Student: The target is the KfrA N-terminal DNA-binding domain-containing protein from Pseudoalteromonas.

Target sequence: MHPAVQKAIADLVAEGKTPSVALTKARLSGSIPMPVIIAGISAYKNNPDIVTQPLPPFSEQDTPSGQSQLDRIEQKLDRLLFLLEKS

Starting minibinder: SMYELRLFLDAAKEAVKDTKGMSKRDLKDKLMMYFYMVETKNGVELQVSYLQPIANVVFKERAQ

Folding the sequences together gives this model.
Amino acid sequence: MHPAVQKAIADLVAEGKTPSVALTKARLSGSIPMPVIIAGISAYKNNPDIVTQPLPPFSEQDTPSGQSQLDRIEQKLDRLLFLLEKS
Amino acid sequence: SMYELRLFLDAAKEAVKDTKGMSKRDLKDKLMMYFYMVETKNGVELQVSYLQPIANVVFKERAQ
Repeated sequence: MHPAVQKAIADLVAEGKTPSVALTKARLSGSIPMPVIIAGISAYKNNPDIVTQPLPPFSEQDTPSGQSQLDRIEQKLDRLLFLLEKS
Repeated sequence: SMYELRLFLDAAKEAVKDTKGMSKRDLKDKLMMYFYMVETKNGVELQVSYLQPIANVVFKERAQ
């Protein structure tokens, strides 16, 4: 998980808030891509303990499996939104 | 499969309940989150053949 996203999620949890895309994005600069934020929130929901664990050194790259999964979903959603416009 | 399609249909319907007036980008981001969670929790993959039924449900739910 991206360290900045993990920190934002940890801060929200410490405040007693449920991490959401909107709340997490609001705590980030905006240089972080939305798929990274979504992957972080999903990882937290699957295993909440990850926000309390030590992180590897900061890196610009995310886990490849989470990013490529979101890329495939994004491509299909572009098609879905196109279908909605034509109806 | 029909079971997988239903998982995505239910998720899409739930995702769009509060999207009245929402931009396309925000709607896209919300749908991405819901579909990502369906795939990870159930071990399934969103397929192109699911898109038309999903579009129909999303359109109907948002048109009310």

All structures and binding outcomes here are computed predictions, not measurements.

What is the expected binding outcome of changing the binder with p.Lys24Gly, p.Met32Arg and p.Ala55Thr?

Tutor: Probably diminished binding. Positions 24 and 32 lie in the binder's second helix and 55 in its third. Glycine and threonine generally suit helices poorly, but neither design is placed reliably on the target, so contacts cannot explain the result. The start remains our baseline, the best design so far.

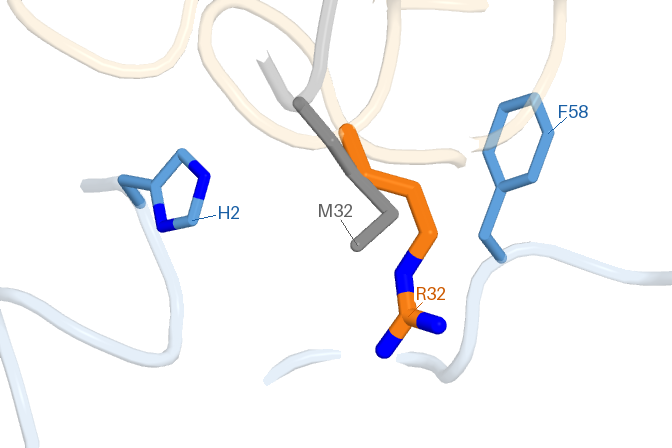
Binder change p.Met32Arg (old side chain gray, new orange) near target His2 and Phe58 (blue), with the old binder laid onto the new pose. Each close-up shows one of several predicted models, with close polar atoms joined by dashes; a bond that most other predictions lack is treated as absent in the text.

Student: True or false: relative to the baseline, p.Leu46Arg with p.Ala55Met would favor binding.

Tutor: False; it is predicted to disfavor binding. The binder gains a charge in a loop and a longer side chain in its third helix. Its placement is still too uncertain to suggest a reason.

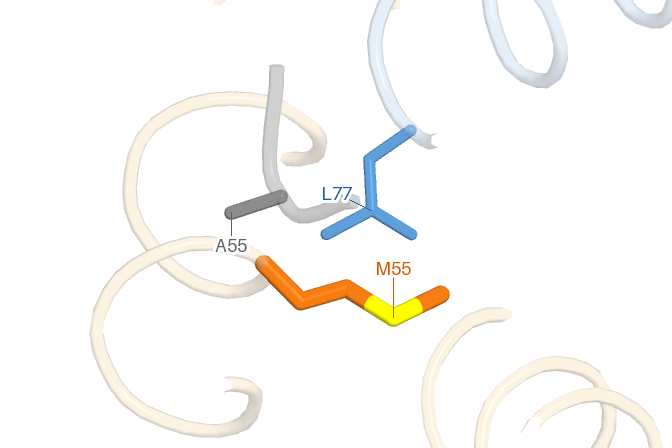
The p.Ala55Met change near target Leu77, with the old binder laid onto the new pose.

Student: So if I introduce p.Lys24Leu, p.Met32Leu and p.Thr40Asn, does binding go down?

Tutor: No, predicted binding holds about steady. Two leucines and a small amide in the second helix leave the binder without a dependable position on the target, and the baseline stays.

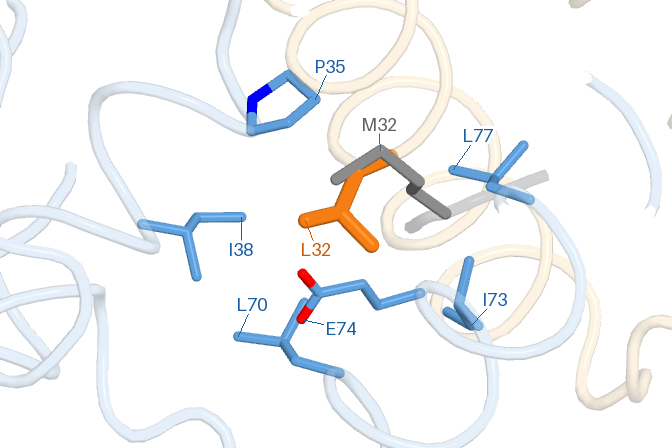
The p.Met32Leu change among target Ile38, Leu70, Ile73 and Leu77.

Student: What is the expected outcome of p.Lys28Ala, p.Leu31Arg and p.Glu39Phe?

Tutor: Probably diminished binding, according to the prediction. This variant rearranges charged and hydrophobic side chains along the binder's second helix, but there are no trustworthy contacts to compare.

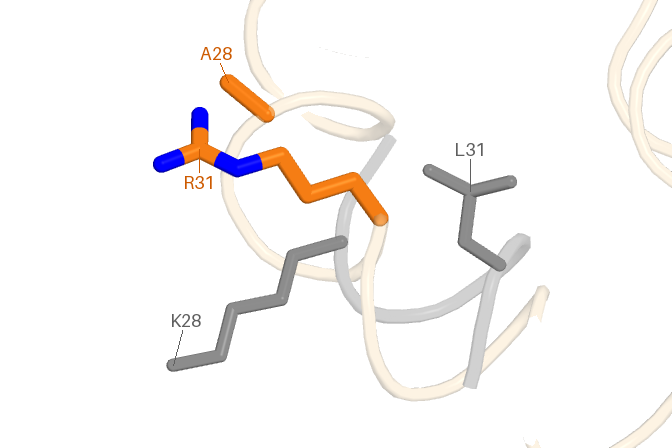
The p.Lys28Ala and p.Leu31Arg changes, with the old binder laid onto the new pose.

Student: True or false: p.Lys30Asp with p.Thr40Gln would favor binding.

Tutor: True, and the predicted gain is large. The binder now takes a well-defined position. In its second helix, Asp30 rests against target Ser20 and Val21 and hydrogen-bonds to the backbone of Val21 and Ala22. Those two begin a target helix, where exposed backbone NH groups generally suit a carboxylate better than a lysine. Farther along, binder Gln40 hydrogen-bonds to target Gln69, perhaps helped by its longer reach than threonine. Either change could be responsible, and both enter the new baseline.

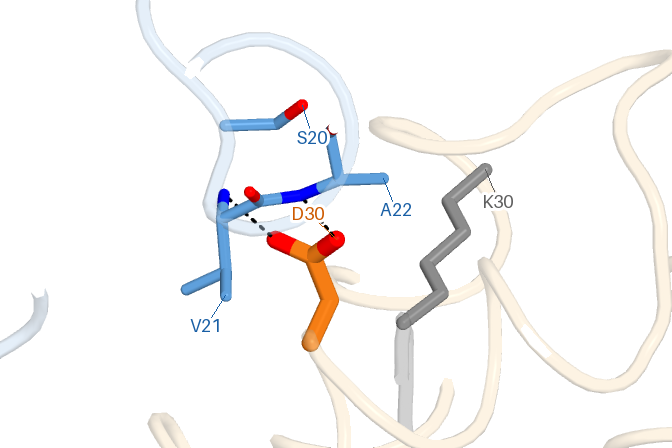
The p.Lys30Asp change beside target Ser20, Val21 and Ala22.

Student: So if I introduce p.Asp29Asn and p.Asp30Ala, does binding go down?

Tutor: Yes, predicted binding drops. Binder Asn29 still touches target Val21 and Met34 but lacks the aspartate's salt bridge to Lys25. Binder Ala30 loses the hydrogen bonds to the target backbone and only grazes Val21. New contacts elsewhere apparently fail to compensate for removing this acidic pair.

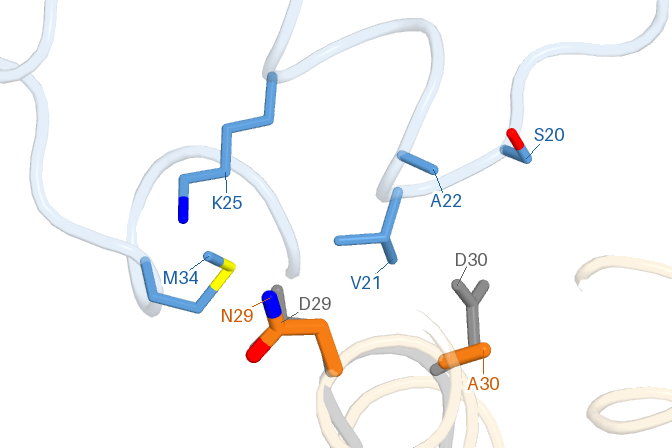
The p.Asp29Asn and p.Asp30Ala changes near target Val21, Ala22, Lys25 and Met34.

Student: What should I expect from p.Asp26Glu with p.Phe35Ile?

Tutor: Weaker predicted binding. Both second-helix positions keep their target partners: Ala22 for 26, and Ile73 and Leu77 for 35. Nearby, binder Met32 trades target Leu77 for Met34 and Ile73. The smaller, branched isoleucine may fit this hydrophobic surface less well, though the contacts give no clear cause.

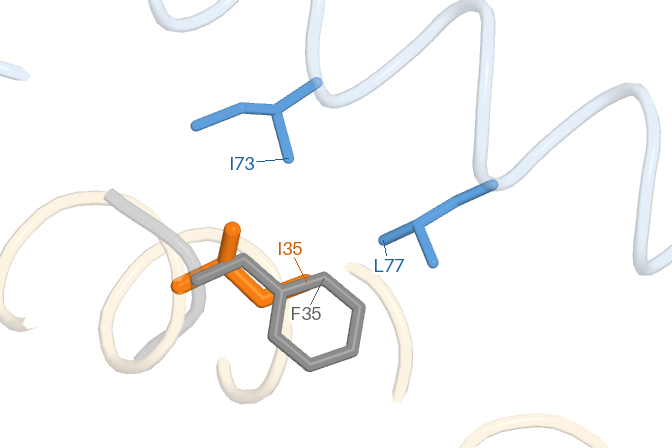
The p.Phe35Ile change beside target Ile73 and Leu77.

Student: True or false: p.Tyr36Arg, p.Gln40Tyr and p.Glu45Asp together would favor binding.

Tutor: False; predicted binding is far worse, and the variant has no reliable placement. In the baseline, binder Tyr36 lies against target Ile38, Gln69 and Leu70, binder Gln40 hydrogen-bonds to Gln69, and Glu45 in the binder's loop forms a salt bridge with target Lys76. Arginine would bring charge to a largely hydrophobic patch, tyrosine may crowd Gln69, and aspartate may fall short of the lysine.

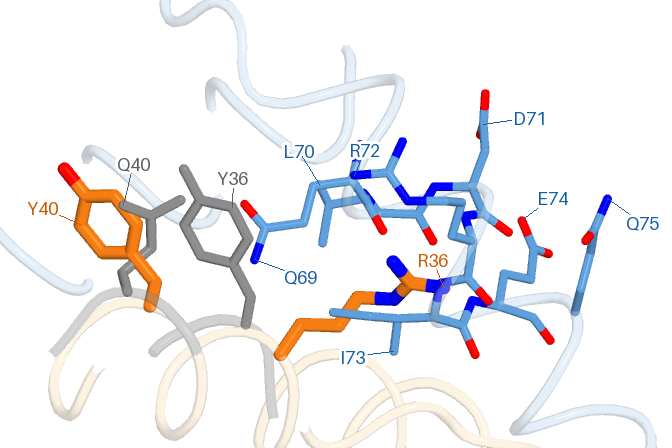
The p.Tyr36Arg and p.Gln40Tyr changes near target Gln69, Leu70 and Ile73, overlaid on the baseline pose.

Student: So if I introduce p.Met33Ala, p.Val58Ile and p.Phe59Lys, does binding go down?

Tutor: Yes, it is predicted to drop. In the binder's second helix, Ala33 still meets target Val21 and Ile38 but loses methionine's reach to Ile41. In the third, Ile58 adds target Leu80 to its Leu84 contact, while position 59 shifts from target Ser87 to Leu84. Poorer filling around 33 is one plausible cost.

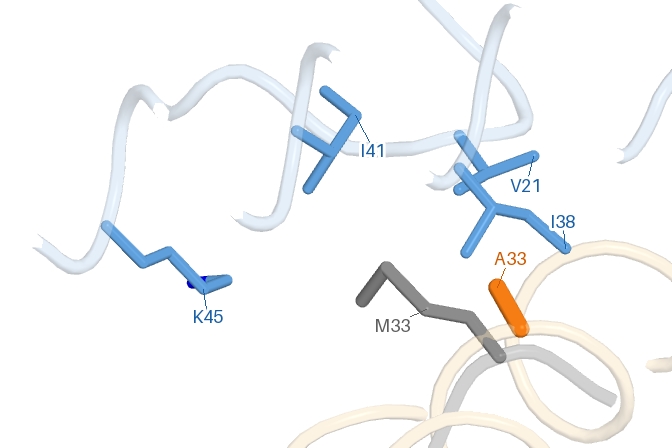
The p.Met33Ala change near target Val21, Ile38, Ile41 and Lys45.

Student: What is the expected outcome of p.Leu46Met with p.Ala55Lys?

Tutor: Much weaker predicted binding, with the binder's position now uncertain. In the baseline, loop residue Leu46 leans on target Lys76 and hydrogen-bonds to it through the backbone, while binder Ala55 sits against target Leu83 and Leu84. A long, charged lysine probably fits poorly against those leucines, though the methionine may also contribute.

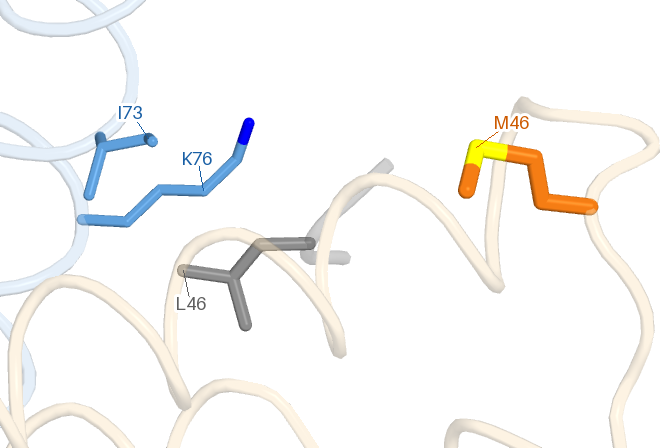
The p.Leu46Met change near target Ile73 and Lys76, overlaid on the baseline pose.

Student: True or false: p.Lys24Leu, p.Tyr36Phe and p.Gln52Asn would favor binding.

Tutor: True, predicted binding improves. Binder Lys24 only brushes target Leu81 and Glu85, whereas Leu24 settles against Leu84. Without the hydroxyl, binder Phe36 keeps target Gln69 and Leu70 and exchanges Ile38 for Gly66 and Ile73. Position 52, in the third helix, hardly meets target Leu83 either way. A better hydrophobic match at 24 and 36 is a reasonable inference, but neither change is isolated. All three carry forward into the baseline.

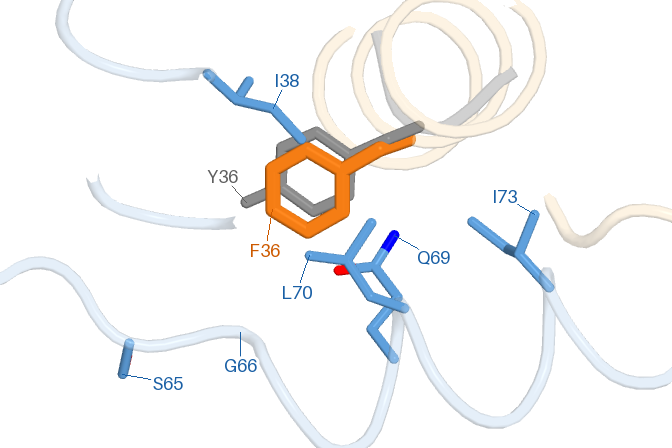
The p.Tyr36Phe change among target Ile38, Gly66, Gln69, Leu70 and Ile73.

Student: So if I introduce p.Leu46Ala and p.Leu51Trp, does binding go down?

Tutor: Yes, modelled binding drops. Binder Ala46 keeps the backbone hydrogen bond to target Lys76 but loses leucine's packing there. In the third helix, Leu51 touches only Lys76, while Trp51 also reaches target Leu77, Arg79 and Leu80 and hydrogen-bonds to the Lys76 backbone. Meanwhile binder Lys28 loses target Leu77. The larger ring's extra contacts need not mean a better overall fit.

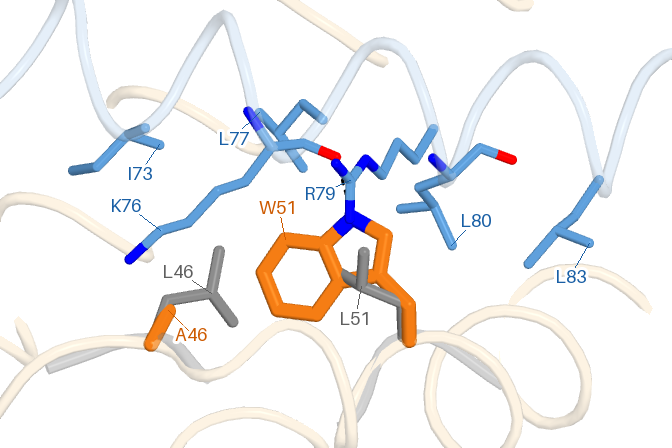
The p.Leu51Trp and p.Leu46Ala changes near target Lys76, Leu77, Arg79 and Leu80.

Student: What outcome is expected for p.Leu24Gly, p.Leu31Ala and p.Val48Thr?

Tutor: A large fall in predicted binding. Binder Gly24 gives up target Leu84 and merely skims Leu81, although binder Ala31 still touches target Leu77. In the third helix, Thr48 loosens valine's contact with target Lys76 and Arg79, and binder Glu45 loses its salt bridge. Removing hydrophobic surface at several places probably adds up.

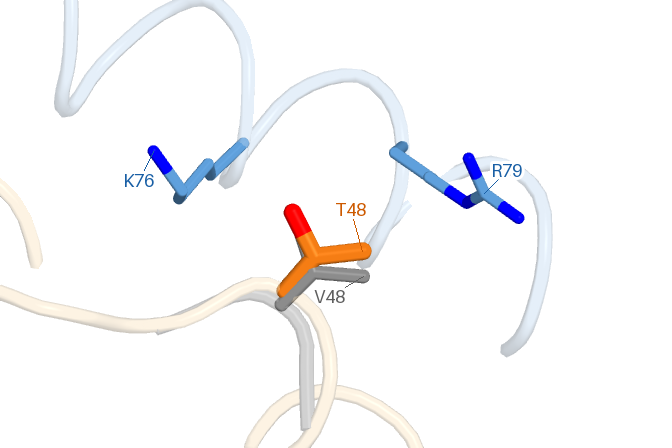
The p.Val48Thr change beside target Lys76 and Arg79.

Student: True or false: p.Met22Gln with p.Glu39His would favor binding.

Tutor: False; it is predicted to disfavor binding strongly, leaving no dependable arrangement. In the baseline, loop residue Met22 contacts target Leu23, and Glu39 in the second helix hydrogen-bonds to target Gln69 while lying against Ile73. Glutamine is a more polar partner for leucine, and histidine may not reproduce glutamate's bonding geometry.

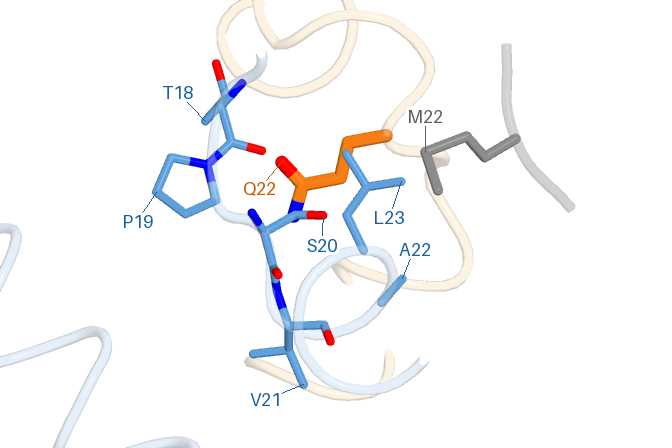
The p.Met22Gln change near target Ala22 and Leu23, overlaid on the baseline pose.

Student: So if I introduce p.Asp18Arg, p.Glu39His and p.Asn52Asp, does binding go down?

Tutor: Yes, predicted binding drops steeply, and the placement becomes unreliable. Binder Asp18, in the first helix, and Asn52 have only glancing contacts in the baseline. That casts suspicion on replacing Glu39, which this variant shares with the previous one, although the other two changes alter charge and could matter too.

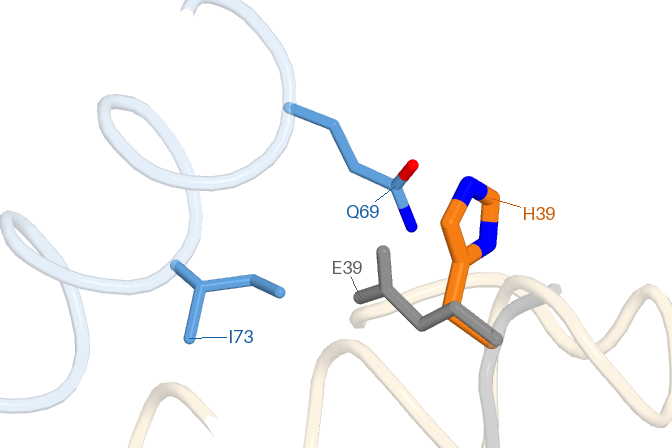
The p.Glu39His change near target Gln69 and Ile73, overlaid on the baseline pose.

Student: What is the expected outcome of p.Leu24Gln with p.Leu31Lys?

Tutor: Greatly diminished binding is predicted, with no convincing fit to inspect. Binder Leu24 and Leu31 meet target Leu84 and Leu77, respectively, in the baseline. An amide and a charged amine are costly to shield from water, so they probably make poor partners for those leucines.

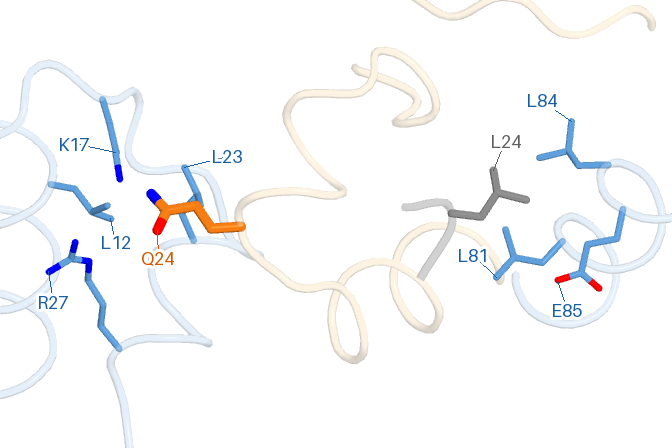
The p.Leu24Gln change near target Leu81, Leu84 and Glu85, overlaid on the baseline pose.

Student: True or false: p.Asp30Asn with p.Phe36Tyr would favor binding.

Tutor: False; computed binding is far worse. Binder Asn30 keeps the hydrogen bond to the target's Val21 backbone but loses the one to Ala22, along with the packing there. Binder Tyr36 swaps target Ile73 for Ile38, and binder Leu24 comes off target Leu84. The charge at 30 and the absence of a hydroxyl at 36 may both count, although the shapes change little.

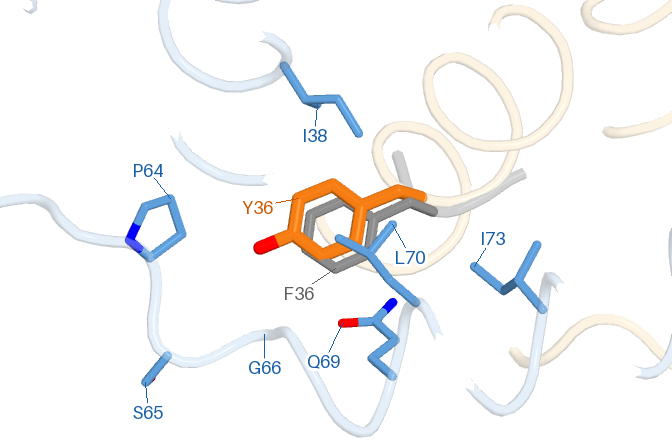
The p.Phe36Tyr change among target Ile38, Gly66, Gln69, Leu70 and Ile73.

Student: So if I introduce p.Glu39Ser, p.Gln40Val and p.Ala55Glu, does binding go down?

Tutor: Yes, it falls sharply in the prediction, and the new contacts cannot be trusted. Binder Glu39 and Gln40 both hydrogen-bond to target Gln69 in the baseline. Serine may be too short for that, and valine's side chain cannot do it. Binder Glu55 would also put a charge against target Leu83 and Leu84, as lysine would in the earlier variant.

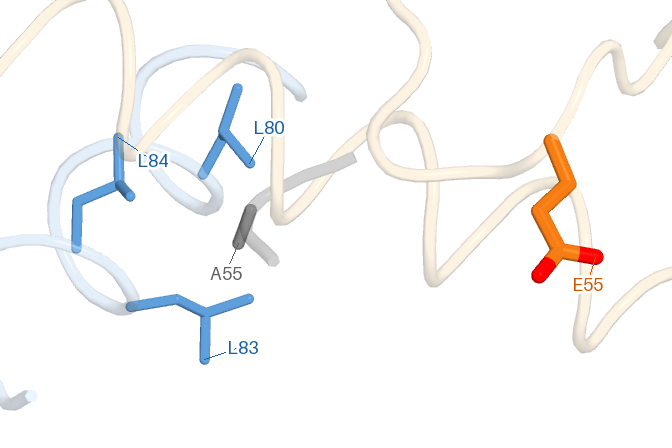
The p.Ala55Glu change near target Leu80, Leu83 and Leu84, overlaid on the baseline pose.

Student: What should I expect from p.Leu51Met with p.Ile54Val?

Tutor: Much weaker predicted binding, without a settled position on the target. In the baseline's third helix, Leu51 rests on target Lys76 and Ile54 on target Leu80. Flexible methionine and shorter valine might loosen that fit, but the contacts do not explain so large an effect from such mild changes.

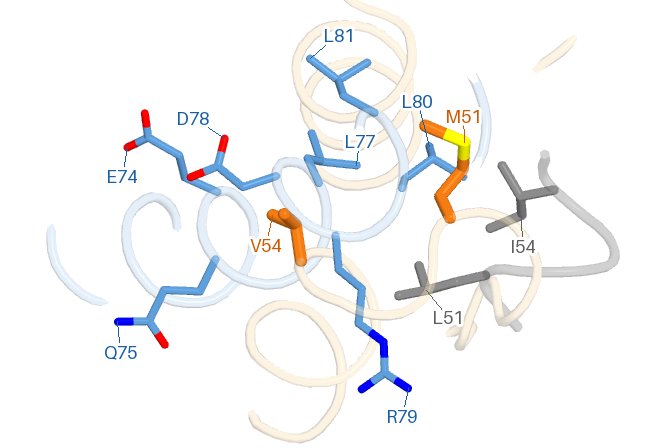
The p.Leu51Met and p.Ile54Val changes near target Leu77, Arg79 and Leu80, overlaid on the baseline pose.

Student: Which design ranks best overall?

Tutor: The one carrying p.Lys24Leu, p.Lys30Asp, p.Tyr36Phe, p.Thr40Gln and p.Gln52Asn. Its predicted binding is far better than that of the start, and its interface is modelled with confidence.

Its sequence is: SMYELRLFLDAAKEAVKDTKGMSLRDLKDDLMMYFFMVEQKNGVELQVSYLNPIANVVFKERAQ

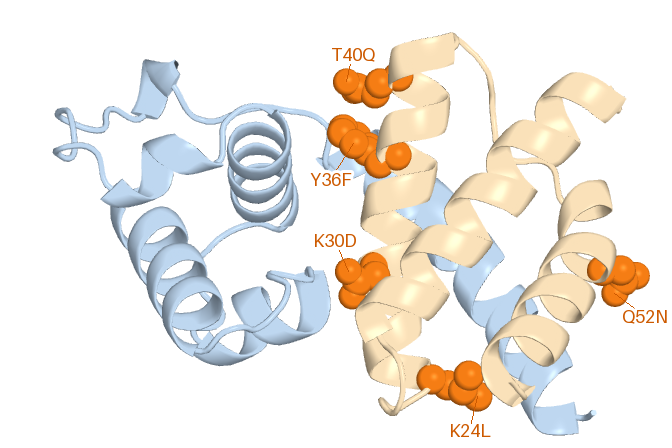
The whole final complex, with the target pale blue, the binder pale orange and side chains that differ from the start as orange spheres.

Student: What does this target want from a binder?

Tutor: The predictions favor a hydrophobic face bordered by well-placed polar groups, though every variant combines changes, so individual preferences remain inferences.

On the polar side, they favor binder Asp30 at the target helix beginning with Val21 and Ala22, and binder Asp29 beside target Lys25. The binder's long Glu39 and Gln40 suit target Gln69, its Glu45 pairs with target Lys76, and its Lys28 with target Glu74 and Asp78.

For packing, they favor binder Leu24, Leu31, Met32, Phe35 and Phe36 along target Leu70, Ile73, Leu77 and Leu84, with binder Met22 on target Leu23 and binder Met33 reaching target Ile41. The binder's Leu46, Val48 and Leu51 cover target Lys76, while its Ile54, small Ala55 and Val58 meet the patch formed by target Leu80, Leu83 and Leu84.

They disfavor variants that neutralize Asp30, replace the partners of target Gln69, shrink the hydrophobic side chains or put charges at binder positions 31, 36 or 55. Even a swap between hydrophobic residues should not be assumed harmless.